The target is a surface-adhesin E family protein from an unclassified Acidisoma, and the sequence here may cover just one domain of it. The site is a set of beta strands and neighbouring loops, where greasy and aromatic side chains mix with charged ones.

Target sequence: MKPHAASILLPLLALGPACHAHAASARQGGWQGLDVTGPIARYVDDTNIVRSGEDVILWRLQDFRDRVTVGGKRIRSIRYQVEYDCNAQLRRGLYYEMYSGHMAGGKLVGLSYAMDNWREVASGAGMRIACGFHEDTKNSVSLAEQPQ

Starting minibinder, 94 residues: MKSASITEDDIAEIRLADPDEIAKVIVYFRTDDKKGQAEATFDPDTEIWRANGAPEGLKPTSKVLIAVAAYDKDGDLIQGDSVYMTFAELMAMQ

Co-folded model of the target and the binder:
Amino acid sequence: MKPHAASILLPLLALGPACHAHAASARQGGWQGLDVTGPIARYVDDTNIVRSGEDVILWRLQDFRDRVTVGGKRIRSIRYQVEYDCNAQLRRGLYYEMYSGHMAGGKLVGLSYAMDNWREVASGAGMRIACGFHEDTKNSVSLAEQPQ
Amino acid sequence: MKSASITEDDIAEIRLADPDEIAKVIVYFRTDDKKGQAEATFDPDTEIWRANGAPEGLKPTSKVLIAVAAYDKDGDLIQGDSVYMTFAELMAMQ
Repeated sequence: MKPHAASILLPLLALGPACHAHAASARQGGWQGLDVTGPIARYVDDTNIVRSGEDVILWRLQDFRDRVTVGGKRIRSIRYQVEYDCNAQLRRGLYYEMYSGHMAGGKLVGLSYAMDNWREVASGAGMRIACGFHEDTKNSVSLAEQPQ
Repeated sequence: MKSASITEDDIAEIRLADPDEIAKVIVYFRTDDKKGQAEATFDPDTEIWRANGAPEGLKPTSKVLIAVAAYDKDGDLIQGDSVYMTFAELMAMQ
């Protein structure tokens, strides 16, 4: 089973800075909310982050408002382990668990342990939590010089 | 997964929750360029699942994914978990 190709892409609300204080505290069952306002709520487990040099490993959760069918299985959430390479600003999924209930509840109905390819990721909430943005110090010409 | 380690004989030793409910465990090994798997055997005295099948030629700095799939007596998947750490760390853990 391939873990994701048909994921629903929704425009993430570009909420102003004022929502960060309250959105950052959106917590559900030990999961810290990253973007919880659409049909796919995204979370991170910020209590079990493993750091080794520039590599950061953490767990994330996607929770679907409406049930999604994958490979004949009815899925309402996916808990998955992600590796970030903070120096290169790359990430990849390592391992995925598919659940029939919300928030990794119900039954475990599927697994994928095929590690994804590394993917370049610009700044984002997951990358911010994993890497802290200390990588953008003055050595990258923080001003007008625009990274692509 | 309560614990995971690899012995000097390249045997994965794994502890899982609720071992009385588990009839079968498959252990999967993945690195950037190698893979392996094996069905584990259970030692009821220690409650350790042991599996060979780790890829050969791992360097101490190689990162290894160890993932497990546990099934009950009816063949239903009932547990999954993974750890991802260096081979040296896995050999140092108990």

The target's strands contribute I57, W59, L94 and Y95, along with the polar D55, Q81, E83, R92 and E97. Its loops supply L108, Y113 and M115. The binder meets this surface mainly with strands 3, 7 and 8.

Every structure and outcome here is a computer prediction, with nothing measured at the bench. Each mutant is made from the template, meaning the best design so far, and compared with it. Substitutions are always in the binder.

## Serine 82 to alanine

What does S82A do to recognition of the target? Predicted recognition improves.

The binder's S82, on strand 8, packs against the target's Y95 and hydrogen bonds to its Q81. Alanine gives up the bond and keeps the packing. A hydroxyl must shed water to enter an interface, so perhaps this bond does not repay that cost. S82A goes into the template.

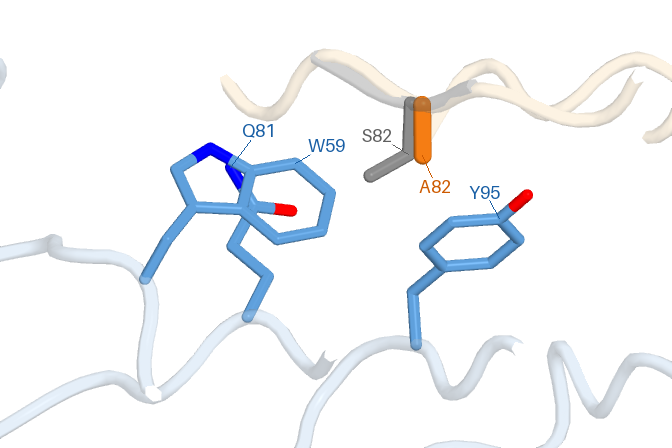
S82A near the target's W59, Q81 and Y95, with the old side chain gray, the new one orange and target residues blue. These views use one predicted model apiece and draw its polar contacts as dashes; the discussion ignores those that don't recur across predictions.

## Lysine 63 to glutamate

How does K63E affect affinity? Predicted affinity drops sharply.

From binder strand 7, K63 forms salt bridges with the target's D55 and E83. Glutamate would bring a negative charge to that acidic pair, likely turning attraction into repulsion. The mutant has no reliable docked position, and K63 stays.

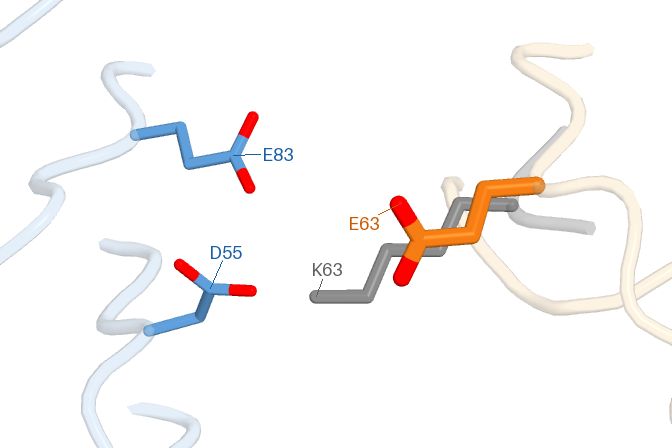
K63E with the target's D55 and E83.

## Leucine 65 to isoleucine

If you tried L65I, what would you anticipate for binding? The prediction is a steep decline.

In this template, L65 on strand 7 rests against the target's Y113. Isoleucine is just as greasy but branches closer to the backbone, and with it the complex cannot be placed with confidence. Shape seems to matter here, so leucine remains.

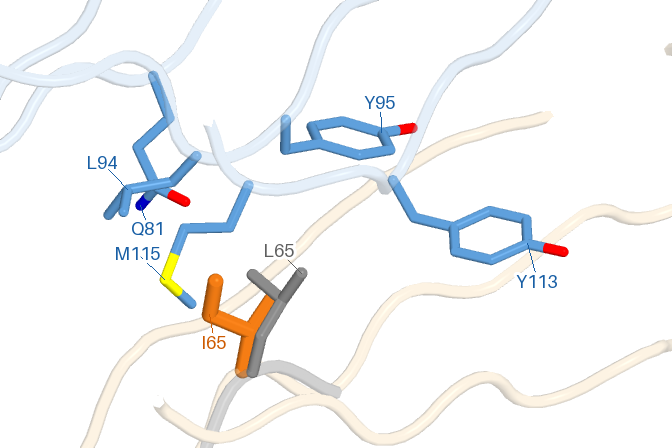
L65I among the target's L94, Y95, Y113 and M115.

## Positions 30 and 65

How well does R30Q+L65D recognise the target? Far less well than the template, in the prediction.

The binder's R30, on strand 3, lies against the target's Y113 and M115, and L65 also touches Y113. Glutamine shortens the first side chain, while aspartate puts a charge where a greasy contact was. No convincing complex emerges. Either substitution could be responsible, and both are dropped.

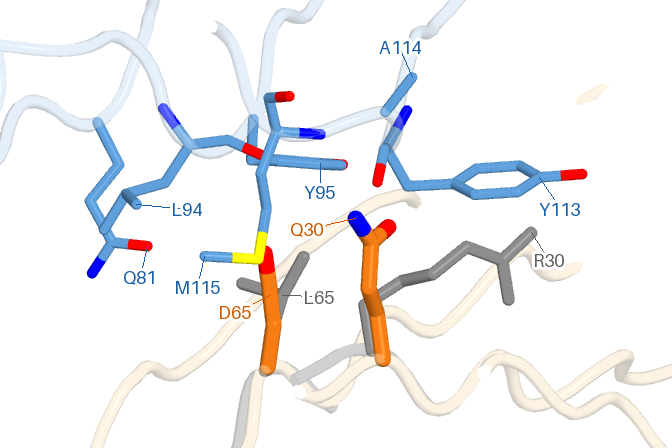
R30Q+L65D laid onto the template's pose, near the target's L94, Y95, Y113 and M115.

## Valine 83 to glycine

What is the effect of V83G on affinity? Computed affinity decreases.

Binder position 83 is on strand 8 but has no lasting contact with the target as either residue. Valine suits beta strands and glycine makes them floppier, so the substitution may loosen a strand whose neighbouring residues do meet the target. Valine is kept.

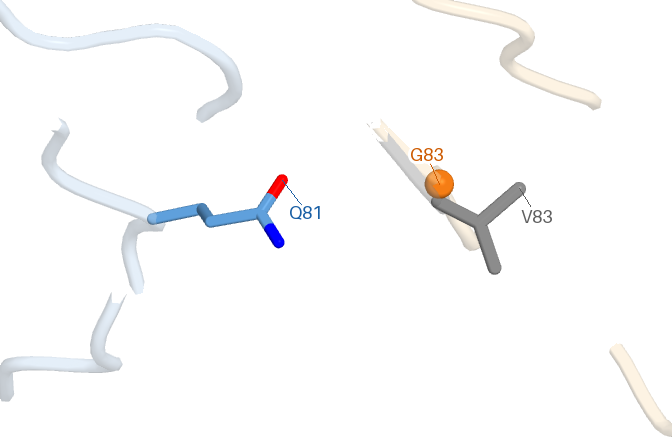
V83G beside the target's Q81.

## Glutamine 79 to leucine

What would you expect from Q79L? Essentially no change in predicted binding.

The binder's Q79, also on strand 8, only grazes the target's L108, and leucine does the same. A greasier side chain presumably gains little from so light a touch. The template keeps glutamine.

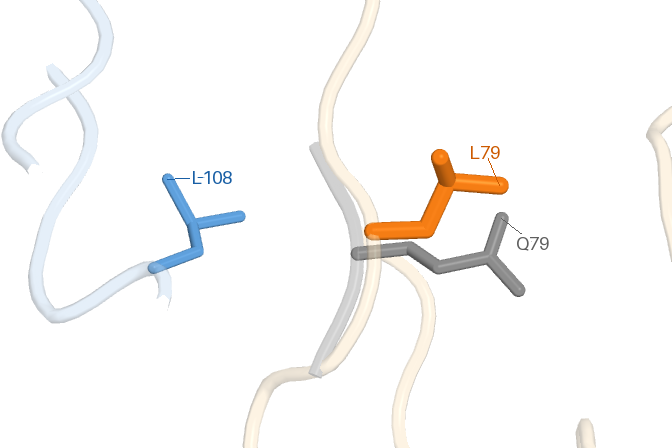
Q79L with the target's L108.

## Tyrosine 84 to phenylalanine

Does Y84F change how well the binder recognises the target? Yes, modelled recognition improves.

The ring of the binder's Y84, on strand 8, packs against the target's I57, E83, L94 and M115, and its hydroxyl bonds to R92. Phenylalanine loses that bond but retains the packing. The ring appears to be what this largely greasy patch needs, and the hydroxyl may cost more to bury than it returns. Y84F joins S82A in the template.

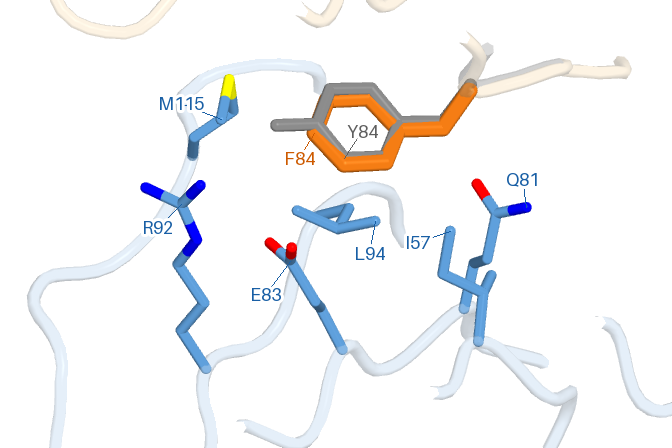
Y84F among the target's I57, E83, R92, L94 and M115.

## Glutamate 56 to phenylalanine

Where does E56F take affinity? Down, according to the prediction.

Position 56 lies in a binder loop, and neither side chain holds a contact with the target. Elsewhere, the binder's R30 picks up packing against the target's A114, but that does not explain a decline. The substitution is left behind.

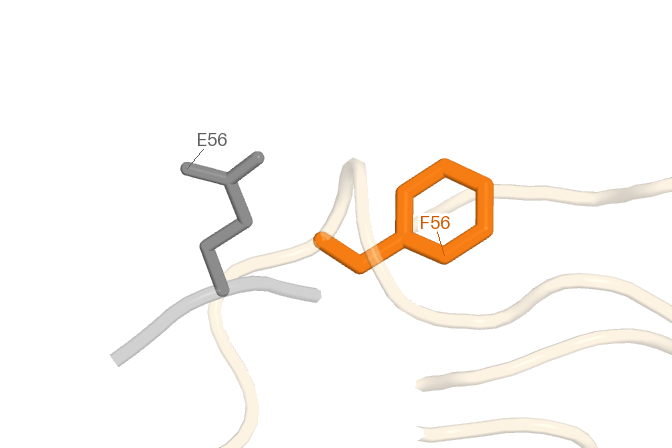
E56F, with the old binder laid onto the new pose and no target residue close enough to draw.

## Isoleucine 78 to leucine

If you tried I78L, how would binding respond? It is predicted to stay about the same.

On binder strand 8, both isomers just brush the target's L108. Unlike position 65, this spot probably has too little contact for branching to matter. Isoleucine stays.

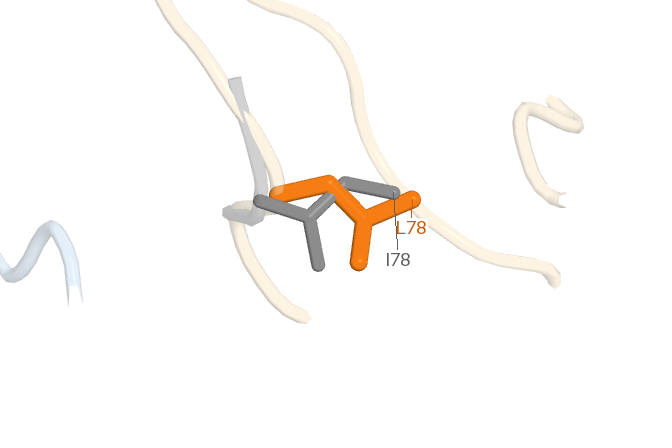
I78L, with no target residue close enough to draw.

## Positions 69 and 81

What happens to recognition with A69L+D81Y? Predicted recognition suffers badly.

On binder strand 7, A69 hardly reaches the target's L111, whereas leucine packs against it. On strand 8, tyrosine preserves the backbone hydrogen bond from the binder's D81 to the target's Y95 and removes a negative charge near its E97.

Both changes sound helpful, yet the binder's L77 loses its packing against the target's G110. The added bulk may nudge the partners out of alignment, though the blame cannot be assigned to either substitution. Neither is kept.

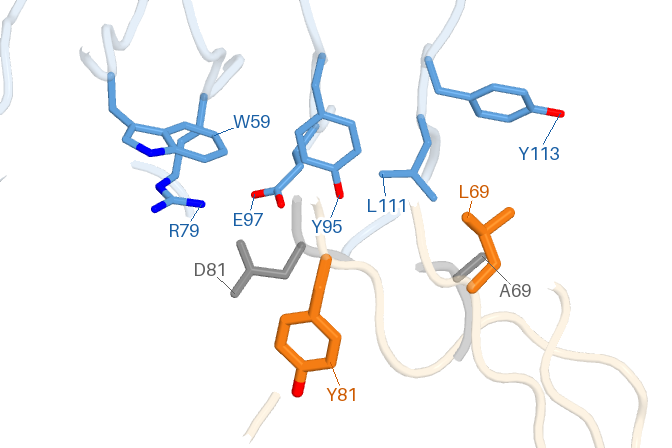
A69L+D81Y near the target's R79, Y95, E97 and L111.

## Alanine 12 to valine

How does affinity respond to A12V? The computed affinity falls a long way.

Binder position 12, on strand 2, makes no steady contact with the target before or after, so the interface offers no explanation. The larger valine might disturb the binder's own fold. Alanine remains.

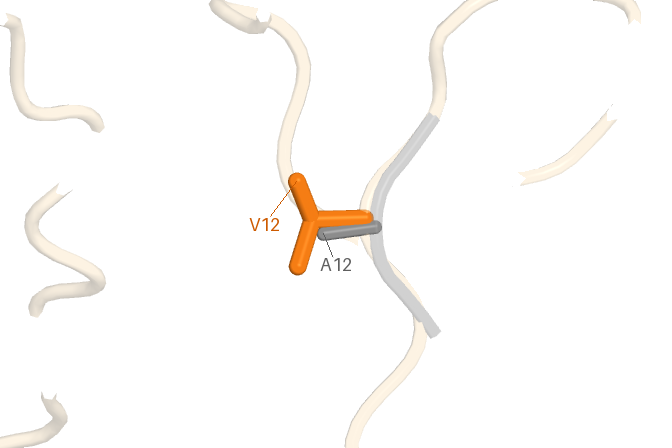
A12V, with the old binder laid onto the new pose and no target residue near enough to show.

## Positions 31 and 77

What would you anticipate from T31K+L77I? A large decline in predicted binding.

Both positions are in binder loops. T31 only skims the target's M115, while L77 nestles against its L108, G110 and L111. The mutant finds no dependable pose. Reshaping the well-packed leucine is a plausible cause, but so is the long, charged lysine, and the pair is discarded.

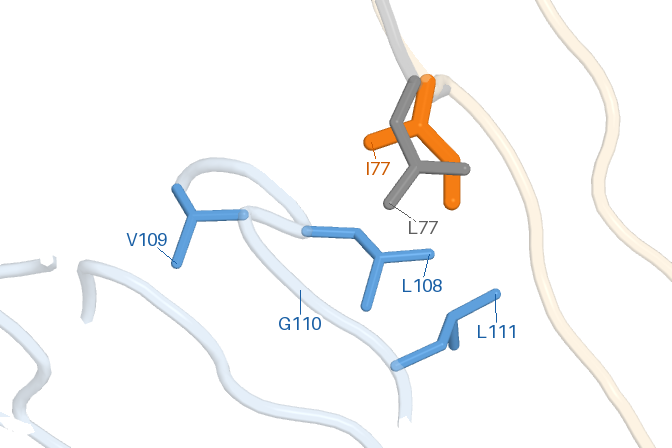
The L77I substitution of T31K+L77I, beside the target's L108, V109, G110 and L111.

## Alanine 82 to leucine

How does A82L affect recognition? Modelled recognition becomes much poorer.

The binder's A82 packs against the target's Y95. Leucine could in principle cover more of that ring, but the complex no longer settles into a trustworthy arrangement. There is probably too little room, and alanine is retained.

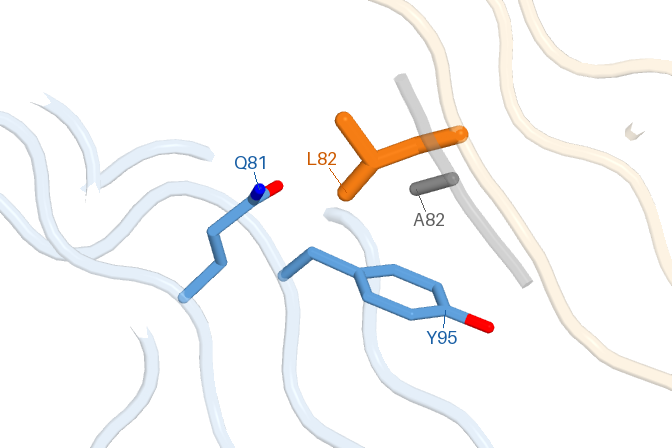
A82L with the target's Q81 and Y95.

## Arginine 30 to leucine

What does R30L do to affinity? Predicted affinity decreases steeply.

In the current template, the binder's R30 packs against the target's M115, while leucine touches Y113 instead. Grease alone evidently does not replace arginine, whose reach or charge may be what counts. That would also fit the earlier mutant carrying glutamine here, although it had a second substitution. R30 stays.

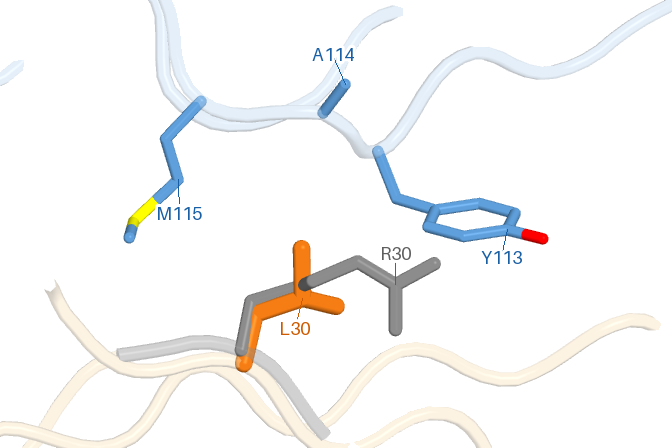
R30L near the target's Y113, A114 and M115.

## Tyrosine 28 to phenylalanine

If you tried Y28F, what would happen to binding? The prediction shows essentially no change.

From binder strand 3, either ring packs against the target's Y113. The hydroxyl seems to be neither an asset nor a burden in this template, and tyrosine is left in place.

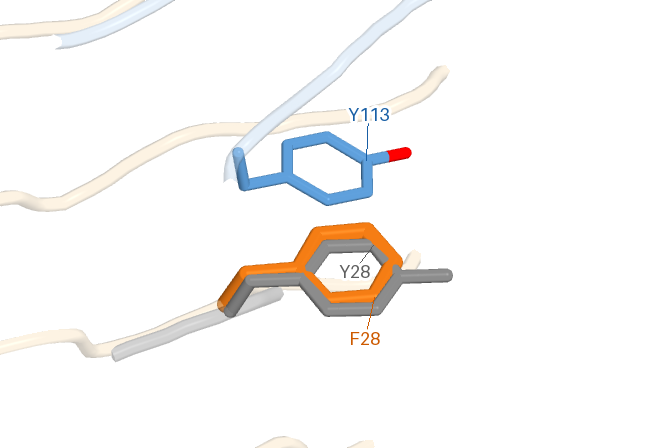
Y28F with the target's Y113.

## Alanine 82 to glutamine

How does recognition fare with A82Q? It is predicted to suffer greatly.

Glutamine keeps the packing against the target's Y95, reaches its W59 and hydrogen bonds to its Q81. Elsewhere, the binder's L65 loses the contact it has with the target's L94 in this template, and the binder's D81 moves away from the target's E97. The longer side chain may win its local contacts by shifting the wider interface. Alanine stays.

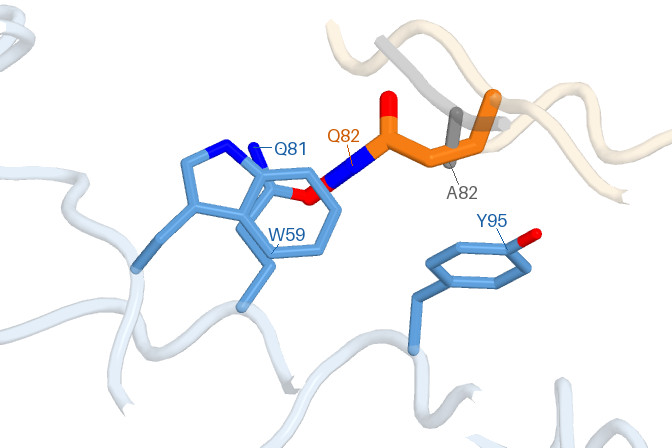
A82Q among the target's W59, Q81 and Y95.

## Positions 76 and 94

What is the effect of D76N+Q94R on affinity? Predicted affinity increases.

Both binder positions are in loops, with no persistent target contact before or after, so contacts do not explain the gain. Removing an acid and adding a base makes the binder less negative, which might help at a distance. Neither substitution can be credited alone, and both enter the template.

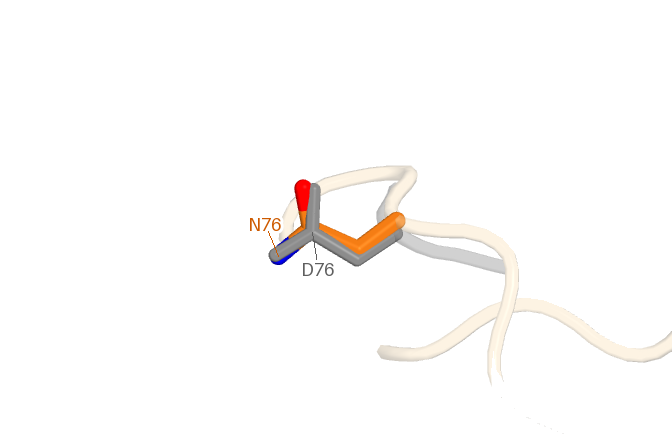
The D76N substitution of D76N+Q94R, with no target residue close enough to draw.

## Leucine at 82 on the updated template

What would you expect from A82L now? Again, a steep decline in predicted binding.

Alanine still packs against the target's Y95, and leucine again leaves the binder without a credible docked position. The loop substitutions apparently do nothing to make room. With serine workable, alanine better, and leucine and glutamine far worse, size looks like the main constraint. A82 is kept.

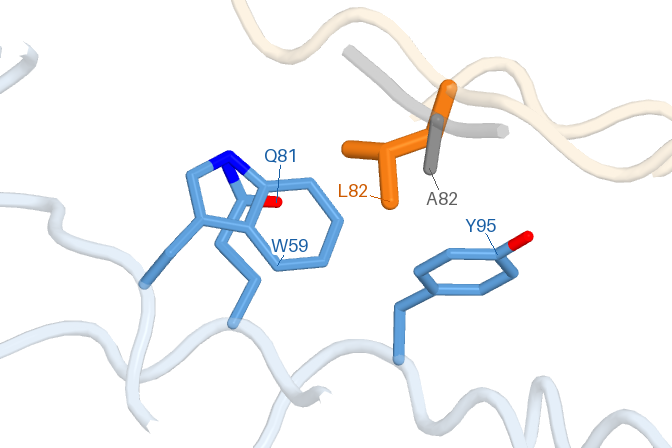
A82L beside the target's W59, Q81 and Y95.

## What this target wants

The best design is D76N+S82A+Y84F+Q94R. It is predicted to bind far better than the starting binder, and its interface is modelled with confidence.

Final sequence: MKSASITEDDIAEIRLADPDEIAKVIVYFRTDDKKGQAEATFDPDTEIWRANGAPEGLKPTSKVLIAVAAYDKDGNLIQGDAVFMTFAELMAMR

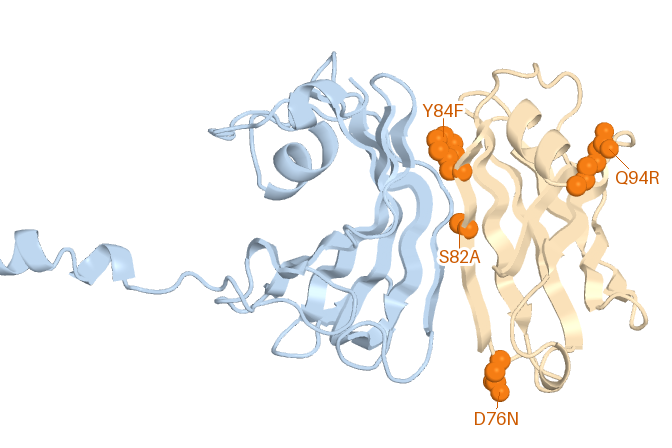
The whole final complex, with the target pale blue, the binder pale orange and side chains that differ from the start as orange spheres.

The predictions favor close, well-shaped packing along binder strands 7 and 8. That means a tiny alanine at 82 against the target's Y95, phenylalanine at 84 against its I57, E83, L94 and M115, and leucine at 65, which in the final complex touches the target's L94, Y113 and M115. At both 82 and 84, the version without a hydroxyl does better despite losing a hydrogen bond.

Around this core, they favor a positive side chain at binder position 63 for the target's D55 and E83, and arginine at 30 against its Y113 and M115. Either tyrosine or phenylalanine serves at 28. The best design also keeps D32 paired with the target's R92, A67 and the backbone of D81 against its Y95, and L77 against its L108, G110 and L111, though none of these is tested alone.

The predictions argue against bulk at binder position 82, an acid at 63, isoleucine at 65 and leucine at 30. Positions 78 and 79 tolerate the swaps tried but gain nothing. Residues that miss the target still deserve care: A12V, E56F and V83G all weaken predicted binding, while D76N+Q94R strengthens it.